# Tuning a nanobody against UPF0125 protein DEM34_04970

The starting design was a 125-residue nanobody modelled against UPF0125 protein DEM34_04970 from *Spiribacter halobius*. All structures and binding effects described here were computed, and none should be taken as an experimental result.

Target sequence: MAGSEATAYLSVEVAYARPERQEIVAVQVPAGTTVAGAIDASGIRERFPEIDLGAQPVGIYGHVVELTTRVRDRDRIEIYRPLQADPKAQRRERARRQRRRR

Starting nanobody: QVQLVETGGGLVQTGGSLRLSCKASGRTFGDYNMGWFRQAPGKERDFVAKIYQLVVLTTYADSVKGRFTISRDNASNMVYLLMNNLKPEDTAVYYCAAWNVFAASRGRPGSPDYWGQGTQVTVSS

Co-folded model of the target and the binder:
């Protein structure tokens, strides 16, 4: 009998920066998993319940991406802080997100 | 807001099987991870199983691994818990639970955002 059915798993990291420190969580996810799926599977939102993926940009290696972007092996997903102290920056970021989600 | 209603509880003999069902109302079922908790009399509500929406992943409490299987059907807004090889220590009220996968949590870290009313499972000797 052939071996078990193969499921390709990817090793990714999810990072969240607090003012006093950065947290990085490693997670393995099936191939085809999106950025949103990897963040969820990492459990980082259980540790940081304030994370709101509708309000916070996410990126990979410093480049903002959509939540629907598929992750690659060894990607580091970065959850950025909301831009709460600069209304102009918040307006620009919201407009960007709306365009990317269309 | 999502509303959760469990069915399928009852009395069963040791070694028997039951399947619990949870119907979720709302068009946003796809925004939630789903799971089951249980509470025996005088005890805290304990995690049983979780099934993720955005990734193919299920997790189980150690005490139920290999005996219980969680599944979901997004087309019907249903979550299931198949419980095999039941033991008296599985006796509890079982609660369906939901976590929003996008929005910030409103409660304690890791706690579900919504709960069902519960269904009683009693496993006799």
């Amino acid at each position: 009998m052939a071996g078990s059915e193969a499921t390709a798993y990817l090793s990714v990291e999810v990072a969240y920066a607090r003012p006093e420190r950065q947290e990085i969580v490693a997670v393995q996810v099936p191939a085809g998993t999106t950025v949103a799926g990897a963040i969820d599977a990492s459990g980082i939102r259980e540790r940081f319940p304030e994370i709101d993926l509708g309000a916070q940009p996410v990126g990979i290696y410093g480049h903002v991406v959509e939540l629907t972007t598929r992750v690659r092996d060894r990607d580091r997903i970065e959850i950025y802080r909301p831009l709460q102290a600069d209304p102009k920056a918040q307006r620009r970021e919201r407009a960007r997100r709306q365009r990317r989600r269309r | 807001q999502v509303q959760l209603v469990e069915t399928g509880g009852g009395l069963v003999q040791t070694g028997g099987s039951l399947r619990l069902s949870c119907k979720a109302s709302g068009r946003t079922f796809g925004d939630y991870n789903m799971g089951w908790f249980r509470q025996a009399p005088g005890k805290e509500r304990d995690f049983v199983a979780k099934i993720y929406q955005l990734v193919v992943l299920t997790t189980y409490a150690d005490s139920v691994k290999g005996r219980f299987t969680i599944s979901r059907d997004n087309a019907s807004n249903m979550v299931y818990l198949l419980m095999n090889n039941l033991k008296p220590e599985d006796t509890a009220v079982y609660y369906c639970a939901a976590w929003n996968v996008f929005a910030a949590s409103r409660g304690r870290p890791g706690s579900p955002d919504y709960w069902g009313q519960g269904t009683q499972v009693t496993v006799s000797s």

Numbering runs sequentially along each chain, without an antibody scheme. The binder's CDR1 and CDR2 loops sat against a largely helical patch. N33 hydrogen-bonded to target D40, K50 formed a salt bridge with target E46, and Y52, L54, V55 and L57 covered target P30, T33, A36, G37, D40 and A41.

In CDR3, N100 through A103 engaged target R45 through backbone hydrogen bonds. CDR3 also followed the target loop from P49 to L53, with binder F102 reaching target L67. This design was the current lead at the outset.

## 1. N33→E

The first candidate placed glutamate in CDR1, where N33 had hydrogen-bonded to target D40. The binder carrying N33→E was predicted to underperform the current lead by a wide margin.

It could not be positioned reliably on the target. A likely reason was that an amide able to donate a hydrogen bond had become a negative charge facing another acid.

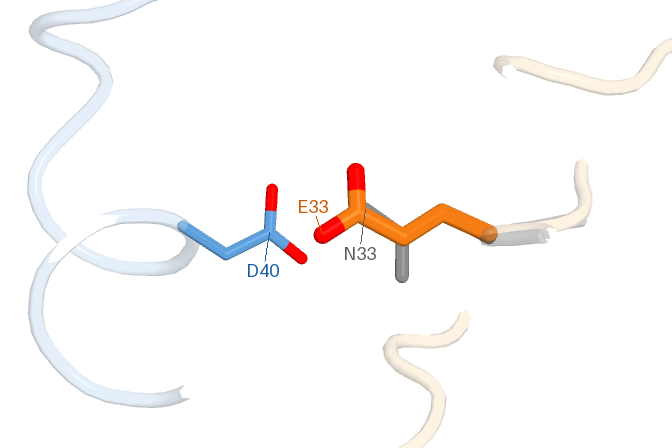
N33→E overlaid on the earlier design's pose, with the old side chain in gray, the new one in orange and target D40 in blue. Dashes in these pictures mark polar contacts in a single prediction; the text follows the consensus of the predictions, so the two can differ.

## 2. S105→D

S105 in CDR3 rested against target P49, and their backbones shared a hydrogen bond. With S105→D on the binder, predicted binding was sharply down against the current lead.

No dependable binding arrangement emerged. Target E46 and E50 lay near P49, so aspartate probably brought negative charge into an already acidic neighborhood.

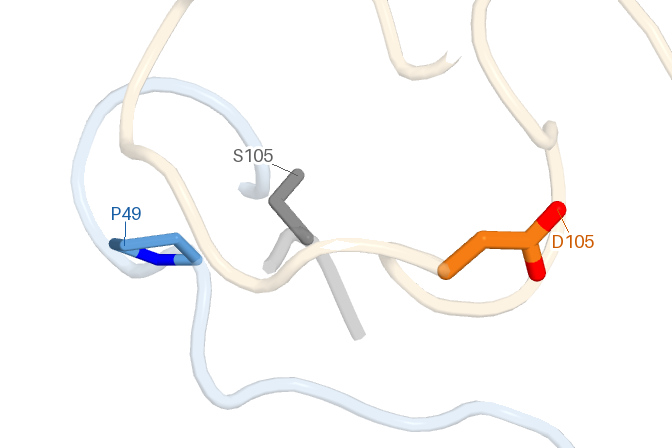
S105→D beside target P49, overlaid on the earlier design's pose.

## 3. F102→N

F102 in CDR3 touched target L67 and made backbone hydrogen bonds with target R45 and L53. For F102→N, the model expected binding to fall steeply.

The candidate's placement was uncertain. Asparagine retains the same backbone groups, which suggested that the damage came from losing the large nonpolar ring next to a leucine.

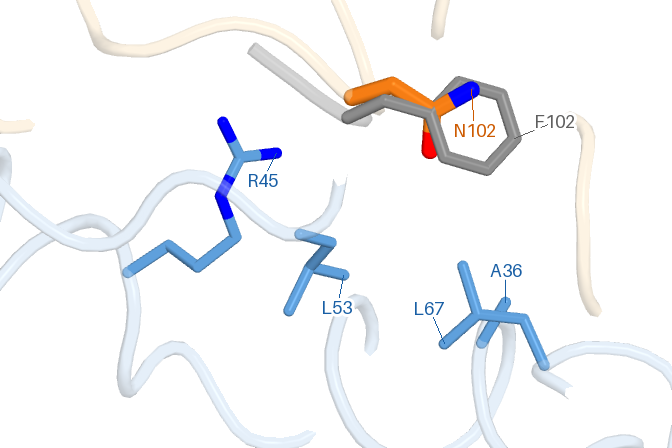
F102→N with target A36, R45, L53 and L67.

## 4. A103→V

The next CDR3 residue, A103, also made a backbone hydrogen bond to target R45. The A103→V candidate showed reduced predicted binding compared with the current lead.

Valine kept that bond, but binder F102 lost contact with target L67. The branched side chain may have nudged the loop, so that the cost fell on its neighbor.

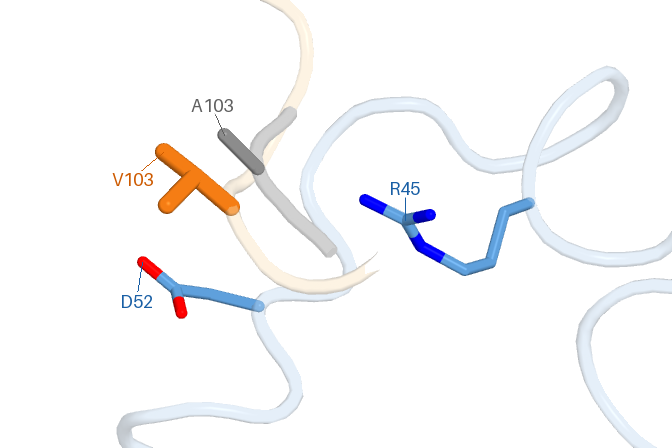
A103→V with target R45 and D52.

## 5. L54→E

L54 in CDR2 lay against target A36 and G37. Once L54→E was introduced, the binder was predicted to hold the target far more loosely than the current lead did.

The model found no convincing fit. Alanine and glycine leave a shallow surface on a helix, which probably suited leucine and offered little to repay stripping water from a carboxylate.

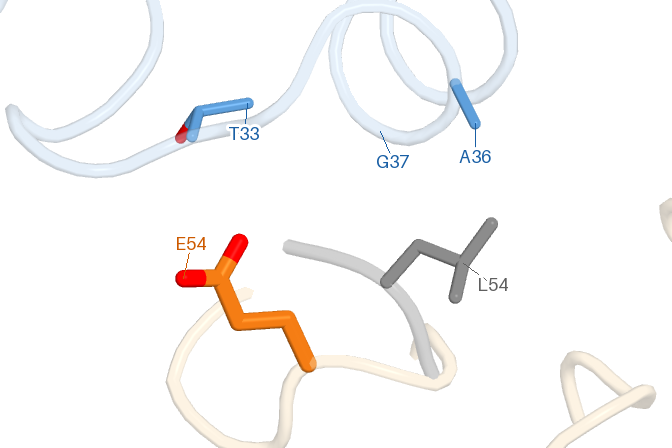
L54→E overlaid on the earlier design's pose, with target T33, A36 and G37.

## 6. A104→L

A104 in CDR3 sat against target E50. With A104→L in place, computed binding fell far below that of the current lead.

Its new contacts could not be assigned with confidence. CDR3 ran close to the target loop here, and a space that accepted a methyl group may have been too tight for leucine.

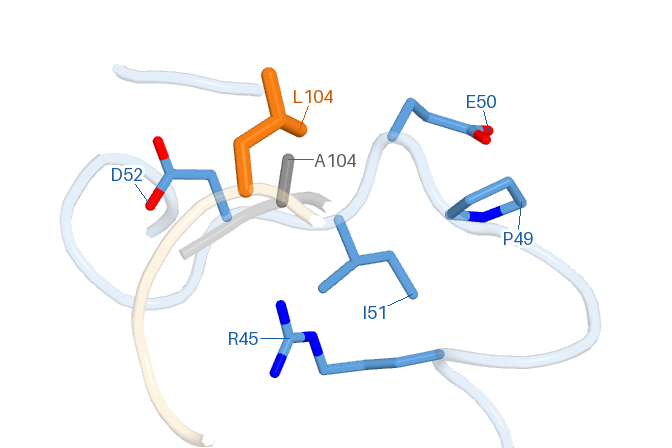
A104→L with target R45, P49, E50, I51 and D52.

## 7. Y52→M

Y52 in CDR2 leaned on target D40. Carrying Y52→M, the binder was predicted to perform much worse than the current lead.

No reliable complex was obtained. Flexible methionine probably could not reproduce the broad, rigid surface that tyrosine's ring presented to the helix.

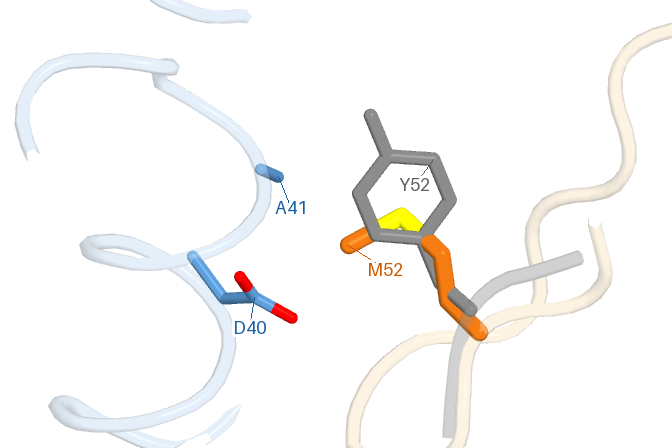
Y52→M with target D40 and A41.

## 8. G110→Q

G110 in CDR3 only grazed target E46. The substitution G110→Q sent predicted binding down relative to the current lead.

Glutamine made fuller contact with target E46, so the contacts did not explain the decline. One possibility was that the loop relied on glycine's unusual backbone freedom.

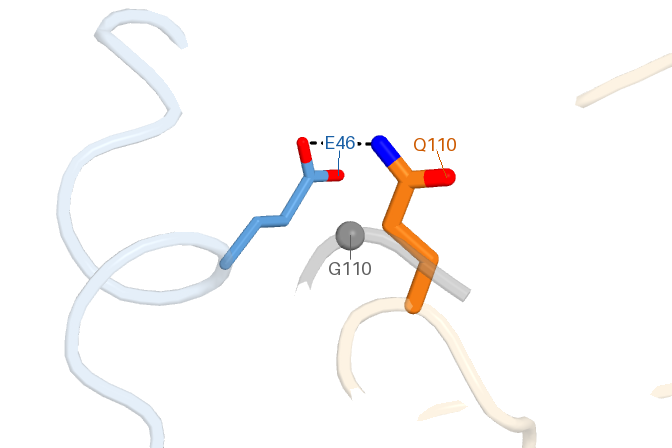
G110→Q beside target E46.

## 9. V56→W

V56 in CDR2 had only marginal contact with target P30. For V56→W, the model expected weaker binding than for the current lead.

The resulting arrangement was too uncertain to interpret. Tryptophan offered more surface, but its bulk may have disturbed binder V55 and L57, which both touched the target.

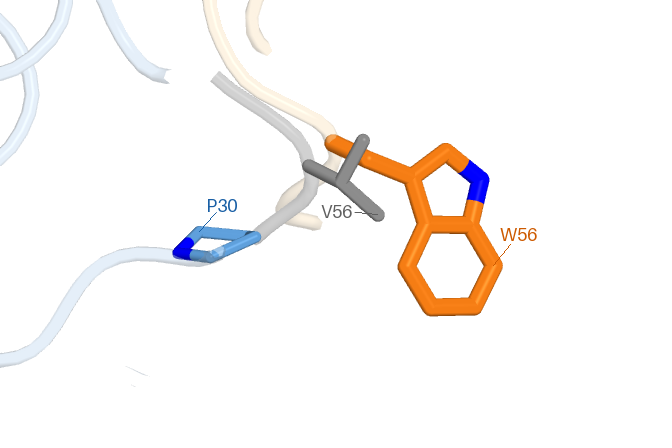
V56→W beside target P30.

## 10. L54→N

This candidate put asparagine in place of binder L54, which covered target A36 and G37. L54→N showed greatly reduced binding in the prediction.

Like L54→E, it lacked a trustworthy placement. Since a neutral polar residue and a charged one both fared badly, the loss of nonpolar contact was a likelier explanation than charge alone.

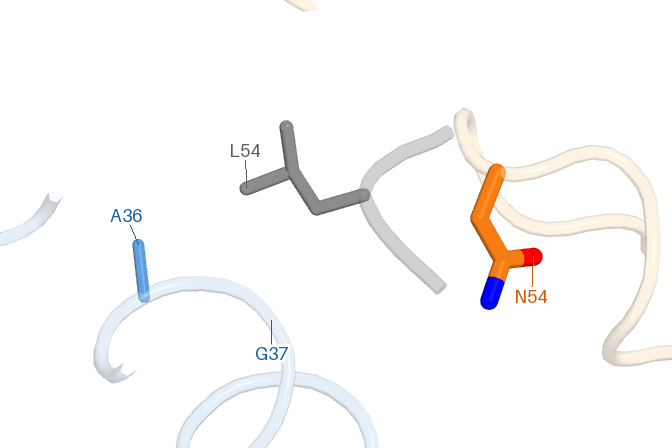
L54→N overlaid on the earlier design's pose, with target A36 and G37.

## 11. F102→Y

Tyrosine added a hydroxyl to binder F102, which touched target L67 and had backbone hydrogen bonds with target R45 and L53. Once F102→Y was made, the binder was predicted to grip the target more tightly, and this candidate became the current lead.

Y102 kept those interactions and also nestled against target L53, although binder V101 lost contact with target D40. Taken with F102→N, this suggested that the site favored an aromatic ring, with tyrosine fitting the leucines more fully.

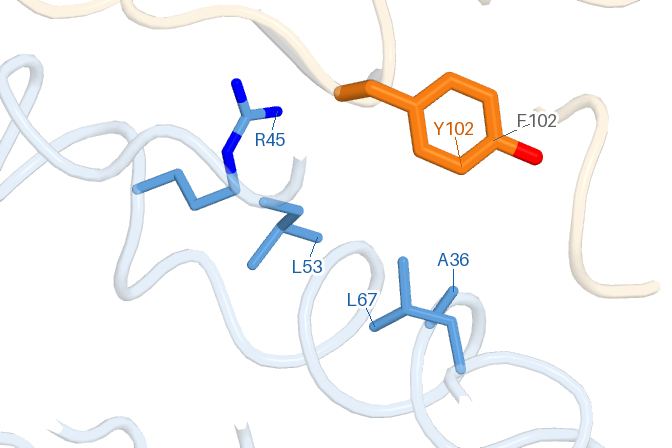
F102→Y with target A36, R45, L53 and L67.

## 12. Y52→R

In the lead now carrying Y102, binder Y52 still rested on target D40. With Y52→R in place, modelled binding fell.

Arginine touched target D40 and A41 and formed salt bridges with target D40 and E46. Binder P109 also reached target R47, and binder G110 gained a backbone hydrogen bond with target E46. These gains did not account for the result. As with methionine, losing the ring may have been costly, and salt bridges can yield little once the charges have shed their water.

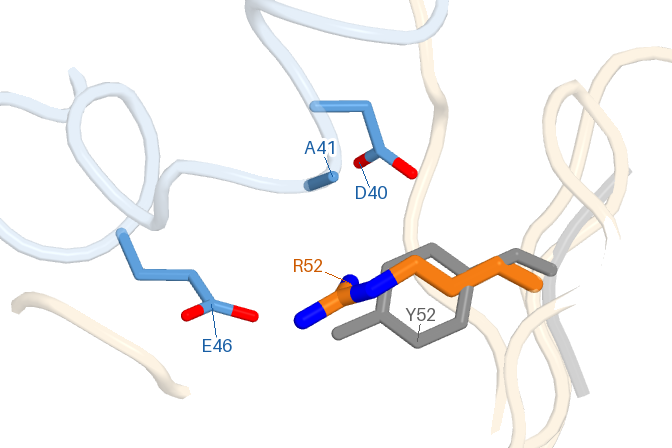
Y52→R with target D40, A41 and E46.

## 13. A104→K

Lysine replaced binder A104, which lay against the acidic target E50. The binder with A104→K was predicted to trail far behind the current lead.

K104 touched target D52 instead, without forming a salt bridge, and binder Y102 lost contact with target L67. Leucine and lysine differ chemically but both exceed alanine in size, pointing to crowding as the shared problem.

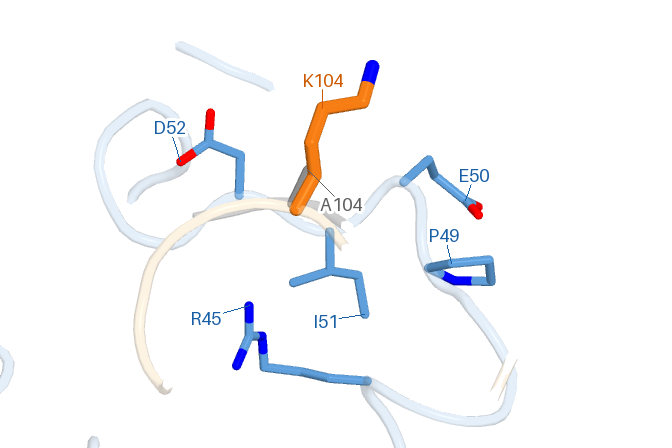
A104→K with target R45, P49, E50, I51 and D52.

## 14. V101→D

V101 in CDR3 made a backbone hydrogen bond to target R45. With V101→D on the binder, expected binding was far down against the current lead.

The model could not settle on a placement. Although aspartate can pair with arginine, target D40 was also nearby, and repulsion or the loss of valine's nonpolar surface may have dominated.

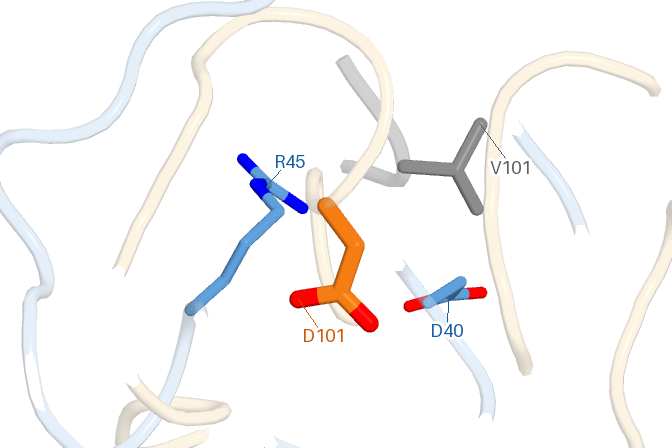
V101→D overlaid on the earlier design's pose, with target D40 and R45.

## 15. S105→Y

Binder S105 still touched target P49 and hydrogen-bonded to its backbone. For S105→Y, the model expected binding to rise, and this candidate, carrying both Y102 and Y105, became the current lead.

Y105 preserved the P49 interactions, spread across target R45 and E46, and hydrogen-bonded to E46. Binder A104 gained a backbone hydrogen bond with target I51, while binder Y102 lost its bond to R45. Unlike aspartate, tyrosine supplied a broad surface and a hydrogen-bond donor without negative charge, which probably suited this patch.

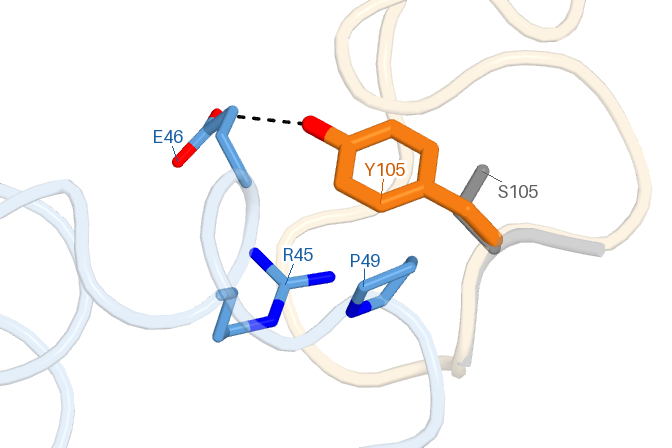
S105→Y with target R45, E46 and P49.

## 16. V101→D

V101→D was tried again in the updated lead, where binder V101 retained its backbone hydrogen bond to target R45. The candidate showed much weaker predicted binding.

Again there was no credible placement. Y105 had not rescued the substitution, consistent with a local mismatch between aspartate and its surroundings.

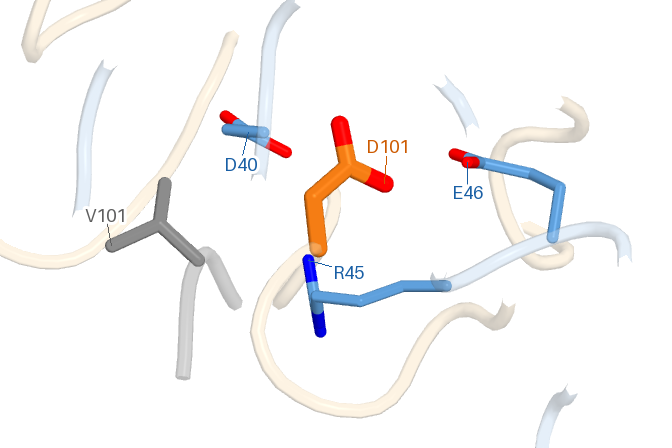
V101→D overlaid on the earlier design's pose, with target D40, R45 and E46.

## The final design

The best design carried F102→Y and S105→Y. It was predicted to bind far better than the starting nanobody, and its interface was modelled with confidence.

Final nanobody: QVQLVETGGGLVQTGGSLRLSCKASGRTFGDYNMGWFRQAPGKERDFVAKIYQLVVLTTYADSVKGRFTISRDNASNMVYLLMNNLKPEDTAVYYCAAWNVYAAYRGRPGSPDYWGQGTQVTVSS

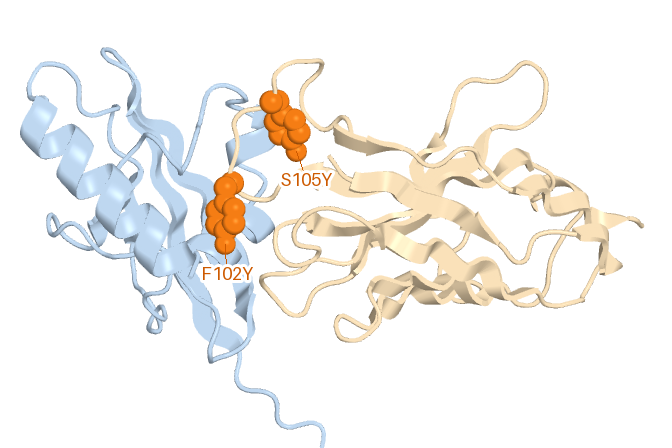
The final complex, with the target in pale blue, the binder in pale orange and the substituted side chains Y102 and Y105 as orange spheres.

## What this target wants from a binder

The predictions favored a CDR3 whose backbone hydrogen-bonded to target R45, P49, I51 and L53, with aromatic side chains extending the contact. Tyrosine was the best residue tried at binder position 102, against target L53 and L67, and at position 105, across target R45, E46 and P49. Between them, small alanines were preferred at 103 and 104.

On the helical patch, the predictions favored keeping the binder's neutral hydrogen-bonding N33, aromatic Y52 and nonpolar L54. Binder K50, V55, L57, N100 and P109 also contributed contacts, but were never varied.

The predictions argued against acids at binder positions 33, 54, 101 and 105, asparagine at 54 or 102, and the bulkier residues tried at 56, 103, 104 and 110. Extra contacts alone were a poor guide, since both Y52→R and G110→Q added them while lowering predicted binding.